# Shaping a minibinder against a YdhG-like protein

The site on this bacterial YdhG-like domain-containing protein poses a mixed chemical problem. A loop tryptophan and a patch of small, largely nonpolar side chains lie among acidic and basic groups, so a binder has to cover greasy surface without stranding charges away from water. All structures and outcomes described here were computed, not measured.

Target sequence: MRKLILATDPDIVEEMKWGDTPVWSRDGIICTGESYKKVVKLTFAKGASLKDPASLFNSSLDGNVRRAIDIHDGEEVDESAFKALIREAIALNSAGKSKPSKK

Starting binder, 70 residues: ESIEDYVERDPELRRVYEERRRTFSELLDAFFAVYDNPNASDKQRRRVYNLYMRWRYLRRRIREIVKRLQ

A model of the two together, with the target as the first chain:
């Protein structure tokens, strides 16, 4: 999952918080990762505000702002849909960092 | 054996493990509230640090319990 996130946009920055928690950002936070024995959890800080036409979010669905993708051992993620979701998060961050888009 | 195998068998470890997970969820919420927010208060930023310290303590507790179970 780390490689797929970083492949989406060359300006994505990875930082390790709290020793072993990856945080990915581009003009603001995108998501965090948690690794468990049988599941990887990706938590999108602004997930409630992201368009998710492929219904990738499957966890933390009752959150006001965040959403999560739990990827169980042996499951595959739709790479094209996942990259589109990352791009939605980046676009939302960019709009919030600068004046709303003129276009 | 994994930590999850020990959690299945030991109620004390299970409680502490679940408390750590809950604490991490609170840590993420607090962190997201301050990460891109120039208006975040000192209290909000201190809450992130306090939750991180609590989470670290619970991780240490878990390691200690697992060591006793081995």
């Amino acid at each position: 999952m780390r490689k797929l996130i970083l492949a989406t946009d060359p300006d994505i920055v990875e930082e390790m918080k709290w020793g072993d928690t990856p945080v990915w950002s581009r003009d603001g936070i995108i998501c965090t990762g948690e690794s468990y024995k049988k599941v990887v959890k990706l938590t999108f800080a602004k997930g409630a505000s992201l368009k998710d036409p492929a219904s990738l979010f499957n966890s933390s669905l009752d959150g006001n702002v965040r959403r999560a993708i739990d990827i169980h051992d042996g499951e595959e993620v739709d790479e094209s849909a996942f990259k589109a979701l990352i791009r939605e998060a980046i676009a939302l961050n960019s709009a919030g960092k600068s004046k709303p888009s003129k276009k | 054996e994994s930590i999850e195998d020990y959690v299945e068998r030991d109620p004390e470890l299970r409680r502490v493990y679940e408390e750590r997970r809950r604490t991490f969820s609170e840590l993420l919420d607090a962190f997201f509230a301050v990460y891109d927010n120039p208006n975040a208060s000192d209290k909000q930023r201190r809450r992130v640090y306090n939750l991180y310290m609590r989470w670290r303590y619970l991780r240490r507790r878990i390691r200690e319990i697992v060591k006793r179970l081995q």

The binder's second helix lay across the site, with the first and third helices touching its edges. Each variant was made from the best design so far, called the working design, and compared with it. Residues belong to the binder unless assigned to the target.

## Around the target's tryptophan

The first variant changed Tyr52 to Glu and Arg59 to Lys in helix 3. Tyr52 had rested on target Trp18, and Arg59 had formed a salt bridge with target Asp20. With these mutations, the binder likely ranked above the start, and it became the working design. Glu52 still touched the tryptophan, and the Ser25 backbone gained a hydrogen bond to target Arg66. However, Lys59 had no steady partner and Asp36 lost its contacts, so the interface does not readily explain the gain.

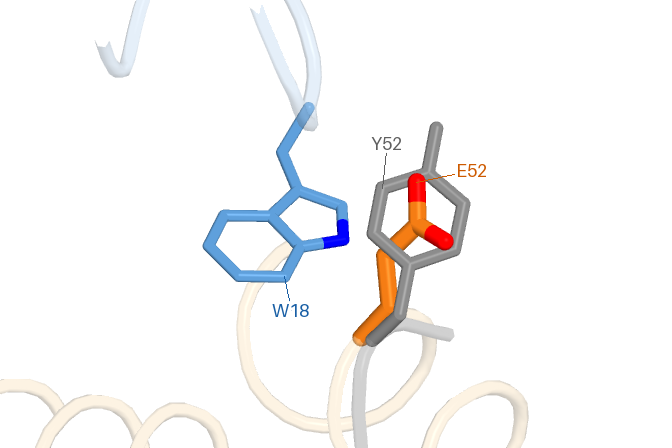
Tyr52 to Glu beside target Trp18, with the old side chain gray, the new one orange and the target blue. In every panel, a dashed line is a polar contact in that particular model; some don't hold up in repeat predictions, and the text doesn't count them.

Next came Arg21 to Lys and Leu27 to Phe in helix 2, with Val48 to Leu in helix 3. Arg21 had touched target Tyr36, Leu27 had touched target Trp18, and Val48 had no lasting contact. Checked in silico, the variant looked like a downgrade and was dropped. Phe27 kept its partner, but Lys21 did not, and Leu28, Phe31 and Tyr35 also lost contacts, suggesting a disturbed fit.

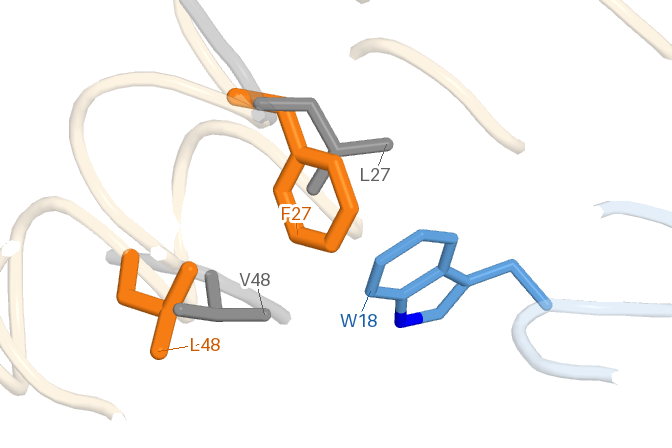
Leu27 to Phe and Val48 to Leu, shown with target Trp18.

Phe24 to Ile and Leu28 to Met altered two helix 2 residues lying against target Trp18. Phe24 also met target Thr21 and Glu34, and Leu28 met target Thr32 and Thr43. Once these were introduced, predicted binding became far weaker. The variant could not be placed reliably on the target, so poorer packing is only a guess at the cause.

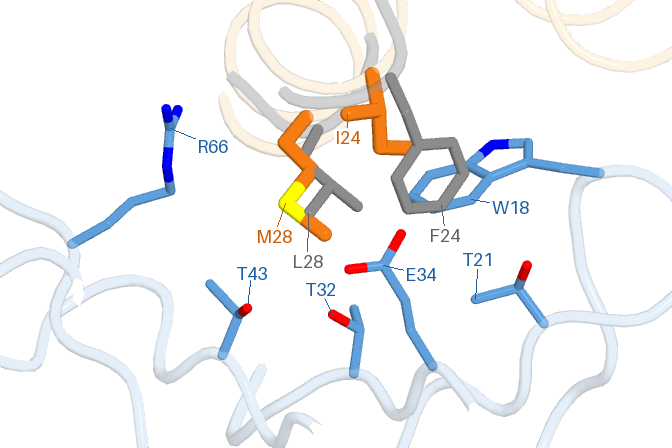
Phe24 to Ile and Leu28 to Met among target Trp18, Thr21, Thr32, Glu34 and Thr43.

## Along the second helix

Another variant combined Arg21 to Leu, Leu27 to Tyr and Phe32 to Leu. The first two sat against target Tyr36 and Trp18 respectively, while Phe32 covered target Ile29, Thr32, Thr43 and Ala45. Following these mutations, the target was expected to be bound far worse than by the working design. No dependable complex emerged. Leucine may cover less of that patch than a phenyl ring, although its effect was not isolated.

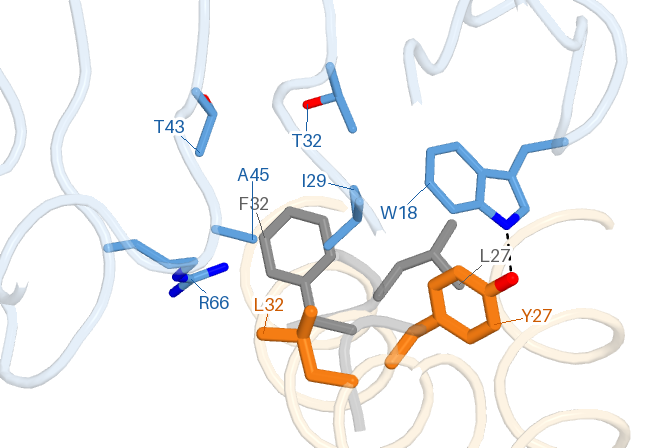
Phe32 to Leu and Leu27 to Tyr, with target Trp18, Ile29, Thr32, Thr43 and Ala45.

Tyr17 to Trp in helix 2 was paired with Lys67 to Arg in helix 3. Tyr17 had only grazed target Tyr36, and Lys67 had no steady contact. With this pair, the binder likely ranked above the working design, and both were kept. Trp17 settled against the target tyrosine, while Arg67 remained unengaged. The larger indole ring plausibly closed a gap, though neither mutation was tested alone.

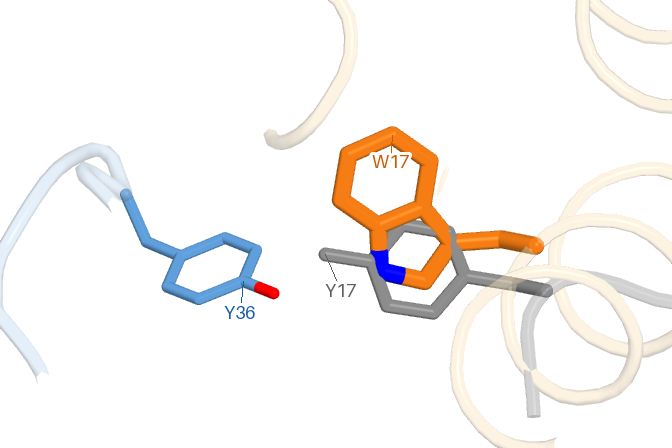
Tyr17 to Trp beside target Tyr36.

Phe31 to Ile, Phe32 to Tyr and Glu52 to Leu followed. Phe31 had contacted target Lys17, Trp18, Val23 and Ile29, Phe32 had covered the neighboring patch, and Glu52 had touched the tryptophan. In silico, this looked like a large downgrade, with no trustworthy binding geometry. Removing one ring and adding a hydroxyl to the next may have spoiled their nonpolar packing.

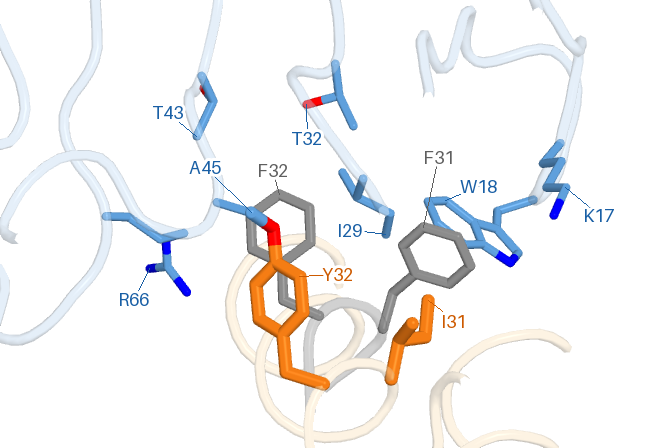
Phe31 to Ile and Phe32 to Tyr, with target Lys17, Trp18, Ile29, Thr32, Thr43 and Ala45.

## Facing the target's arginine

Trp17 to Tyr reversed the earlier change beside target Tyr36, while Ser25 to Pro replaced a helix 2 residue whose side chain and backbone both hydrogen-bonded to target Arg66. Once both were in place, the modelled binder became much weaker. Each new residue only brushed its partner, and contacts made by Glu4, Arg21 and Trp55 were lost, although Lys59 reached target Asp20. Proline lacks a hydroxyl and strains helices, which probably contributed.

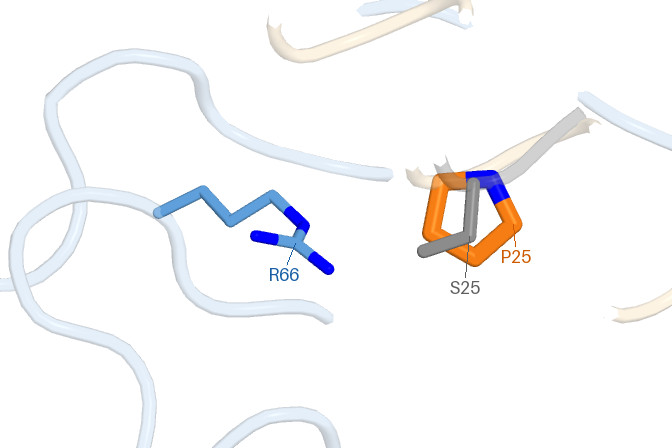
Ser25 to Pro beside target Arg66.

Ser25 to Ala came with Leu51 to Ala and Trp55 to Lys in helix 3. Ser25 had held target Arg66, Leu51 had no steady partner, and Trp55 had leaned on target Trp18. After these changes, the target was predicted to be bound far worse. Lys55 formed a salt bridge with target Asp20, but Ala25 scarcely reached the arginine. Since alanine suits helices, the missing hydrogen bonds are a likelier cause than strain.

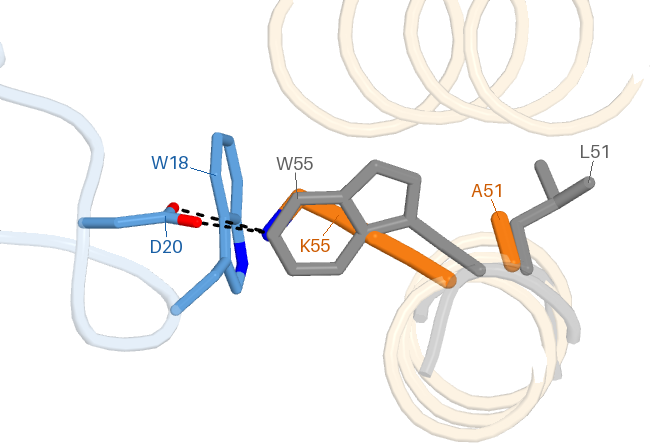
Trp55 to Lys and Leu51 to Ala, shown with target Trp18 and Asp20.

The next variant changed Leu28 to Phe, Asp29 to Asn and Glu52 to Tyr. Leu28 and Glu52 had both touched target Trp18, and Asp29, in helix 2, had formed a salt bridge with target Arg66. With these mutations, the binder likely ranked far below the working design. Its placement was uncertain, leaving crowding at position 28 and the lost charges as possible explanations.

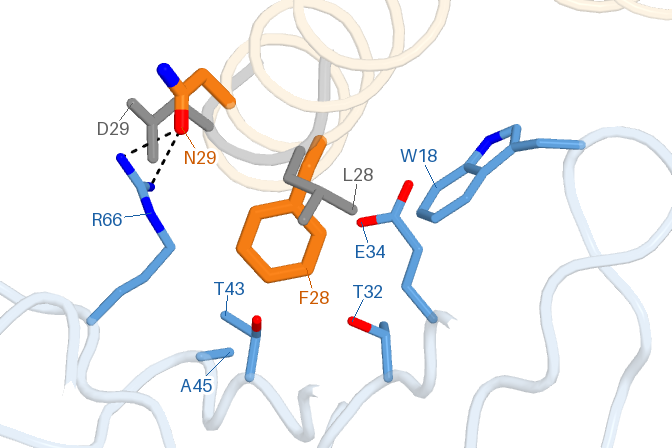
Leu28 to Phe and Asp29 to Asn, with target Trp18, Thr32, Thr43 and Arg66.

## Between the tryptophan and the target's acids

Phe24 to Ile was then combined with Leu27 to Lys, changing two residues that rested on target Trp18. The computational check indicated a large downgrade and gave no reliable complex. Both variants containing Ile24 thus fared badly, perhaps because a side chain branched near the backbone fits poorly here, though each carried another mutation.

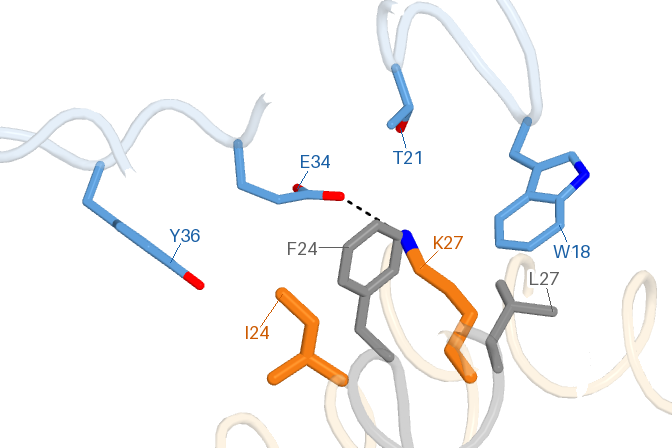
Phe24 to Ile and Leu27 to Lys, with target Trp18, Thr21, Glu34 and Tyr36.

Phe24 to Tyr added a hydroxyl to the ring lying among target Trp18, Thr21 and Glu34, while Glu52 to Arg reversed a charge beside the tryptophan. Once these were introduced, computed binding became far weaker. Both new residues touched the tryptophan, but Tyr24 no longer met target Thr21, and Glu4, Arg21 and Leu28 lost contacts. The longer side chain at position 24 may have nudged the helix aside.

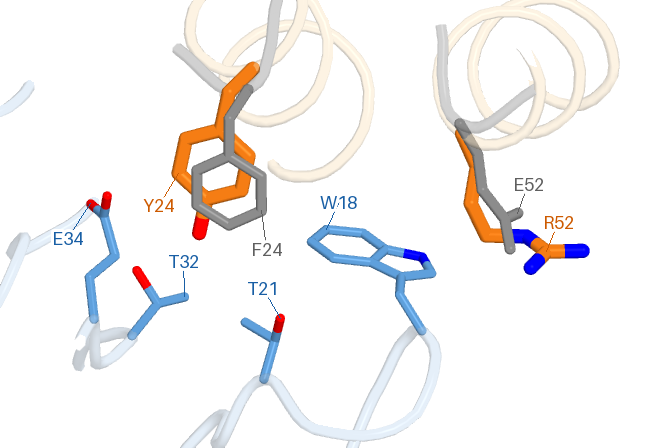
Phe24 to Tyr and Glu52 to Arg, with target Trp18, Thr21, Thr32 and Glu34.

Phe24 to Lys was tried with Lys43 to Glu and Trp55 to Leu. Both aromatic residues had lain against target Trp18, whereas Lys43, in helix 3, had no steady contact. Following these mutations, the target was expected to be bound better, and all three entered the working design.

Lys24 preserved the old packing and added salt bridges to target Asp20 and Glu34 and a hydrogen bond to target Thr21. A hydrocarbon stem with a positive tip plausibly suits this acidic spot. Glu43 stayed unengaged, Leu55 only grazed the tryptophan, and Arg21 and Leu28 lost some packing. Glu52 and Lys59, however, gained hydrogen bonds to the tryptophan, and Lys59 paired with target Asp20, so the gain may have had several sources.

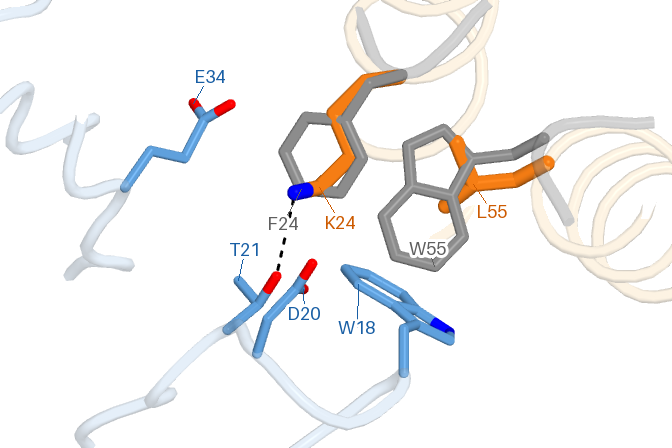
Phe24 to Lys and Trp55 to Leu, with target Trp18, Asp20, Thr21 and Glu34.

## The connecting loop and third helix

Tyr35 to Phe, in the loop after helix 2, accompanied Lys59 to Arg. Tyr35 had hydrogen-bonded to target Ser25 and touched target Gly28 and Ile29, while Lys59 had engaged target Asp20 and the backbone of target Trp18. With both mutations, the binder likely ranked below the working design. Arg59 retained the lysine's interactions and Phe35 kept its packing, which makes the missing hydroxyl the more apparent cost.

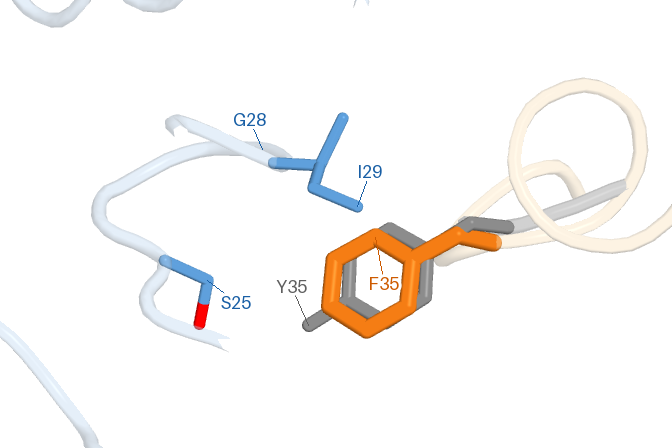
Tyr35 to Phe beside target Ser25, Gly28 and Ile29.

Lys24 to His, Val48 to Tyr and Leu55 to Arg came next. Lys24 had bridged target Asp20 and Glu34, Val48 had no steady partner, and Leu55 had skimmed target Trp18. Checked in silico, the set looked like an upgrade and became the working design.

His24 kept the packing but not the salt bridges. Tyr48 lay against the tryptophan and hydrogen-bonded to it, Arg55 paired with target Asp20, and Arg21 and Leu28 recovered their lost contacts. Together these apparently outweighed the losses, which included the hydrogen bonds from Glu52 and Lys59.

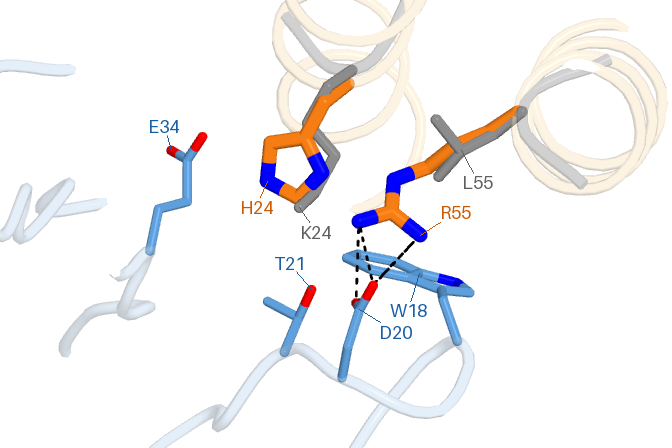
Lys24 to His and Leu55 to Arg, with target Trp18, Asp20, Thr21 and Glu34.

## The nonpolar patch and its borders

Glu4 to Met in helix 1 was combined with Phe31 to Gln. Glu4 had touched target Tyr36 and Lys37, hydrogen-bonding to the latter's backbone, and Phe31 had covered target Lys17, Trp18, Val23 and Ile29. Once mutated, the binder was predicted to be far weaker, and its position was unresolved. A polar amide probably suits that greasy patch poorly, though Met4 may share the blame.

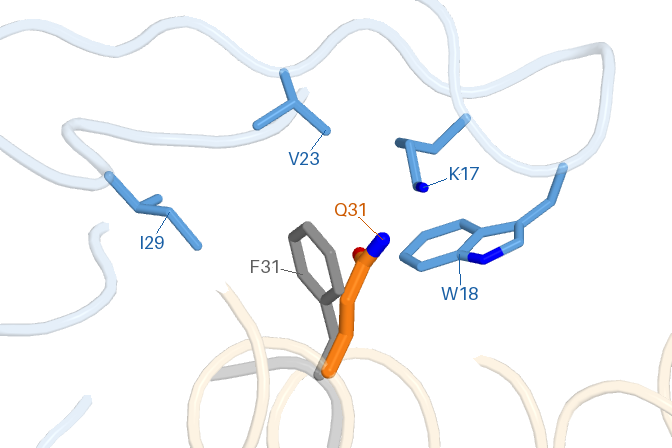
Phe31 to Gln, laid onto the earlier design's pose, with target Lys17, Trp18, Val23 and Ile29.

Asp29 to Glu lengthened the acid paired with target Arg66, and Tyr48 to Phe removed the hydroxyl beside target Trp18. Following these mutations, the target was expected to be bound less well. Glu29 hardly touched the arginine, and Phe48 kept its packing without the hydrogen bond. Even conservative substitutions seem able to upset polar contacts, which depend on precise geometry.

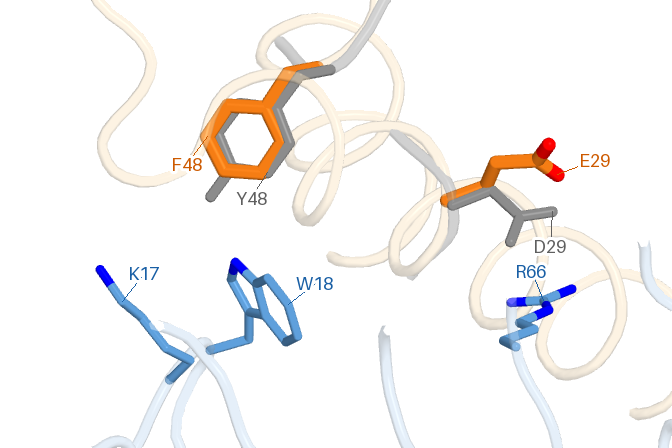
Tyr48 to Phe and Asp29 to Glu, with target Lys17, Trp18 and Arg66.

Asp29 to Tyr and Phe31 to Leu altered the partner of target Arg66 and the ring over the nonpolar patch. With this pair, the binder likely ranked far below the working design. Tyr29 touched and hydrogen-bonded to the arginine but offered no charge, and Leu31 fell short of target Val23. New contacts from His24 and Tyr35 apparently could not compensate.

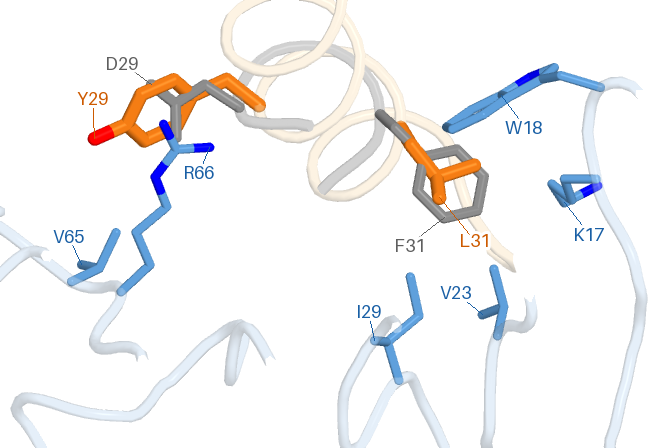
Phe31 to Leu and Asp29 to Tyr, with target Lys17, Trp18, Val23, Ile29 and Arg66.

## The amino-terminal edge

Ser2 to Asp, in the opening loop, joined Glu4 to Tyr and Tyr35 to His. Ser2 had grazed target Lys37, Glu4 had held target Tyr36 and Lys37, and Tyr35 had rested on target Gly28 and Ile29. In silico, this looked like a large downgrade. Tyr4 preserved the old contacts, but Asp2 had no steady partner, His35 lost target Gly28, and Trp17 and Arg20 released target Tyr36. Both ends of the interface may have loosened.

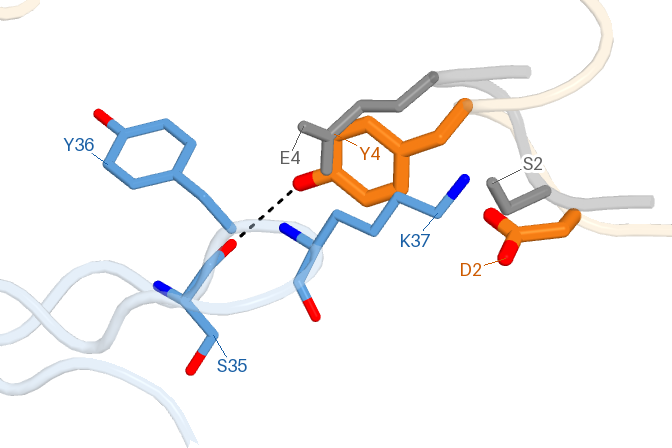
Glu4 to Tyr and Ser2 to Asp, with target Ser35, Tyr36 and Lys37.

Glu4 to Lys and Ser25 to Met replaced residues hydrogen-bonded to target Lys37 and Arg66, respectively. Once they were introduced, predicted binding became far weaker. Lys4 disengaged, Asp5 lost its salt bridge to target Lys37, and Met25 touched the arginine without hydrogen-bonding. Repulsion between the lysines and the loss of serine's bonds are both plausible causes.

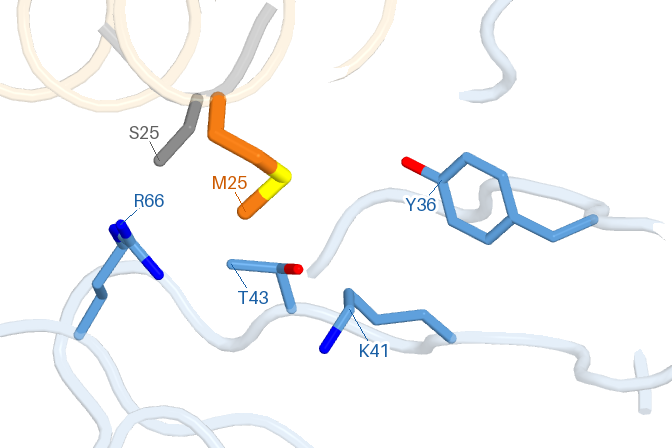
Ser25 to Met, with target Tyr36, Lys41, Thr43 and Arg66.

## The whole interface

The best design overall was the one completed by Lys24 to His, Val48 to Tyr and Leu55 to Arg. It also carried Trp17, Glu43, Glu52, Lys59 and Arg67. It was predicted to bind far better than the start, with a confidently modelled interface.

Final sequence: ESIEDYVERDPELRRVWEERRRTHSELLDAFFAVYDNPNASDEQRRRYYNLEMRRRYLKRRIREIVRRLQ

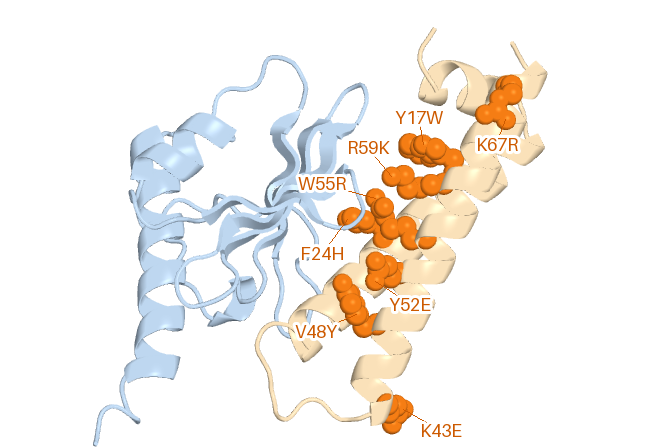
The final complex, with the target pale blue, the binder pale orange and side chains that differ from the start as orange spheres.

The predictions favor a nonpolar center of Leu27, Leu28, Phe31 and Phe32 over target Trp18 and the adjoining strands. Beside it, they favor short polar partners for target Arg66, namely Ser25 and Asp29. Position 24, between the tryptophan and the target's acids, accepted lysine or histidine. Toward the edges, the preferred design placed Trp17 on target Tyr36, Glu4 and Asp5 near target Lys37, and Tyr35 over target Gly28 and Ile29. Helix 3 offered Tyr48 to the tryptophan and the positive charges of Arg55 and Lys59 to target Asp20.

The predictions disfavor resizing the central side chains or making them polar, placing isoleucine or tyrosine at position 24, replacing Ser25 or Asp29, removing the hydroxyls of Tyr35 or Tyr48, and putting lysine at position 4. Because mutations always came in groups, each preference is an inference. Across the variants, a new contact at the edge did not rescue predicted binding when the nonpolar center or the hydrogen bonds to target Arg66 had been disrupted.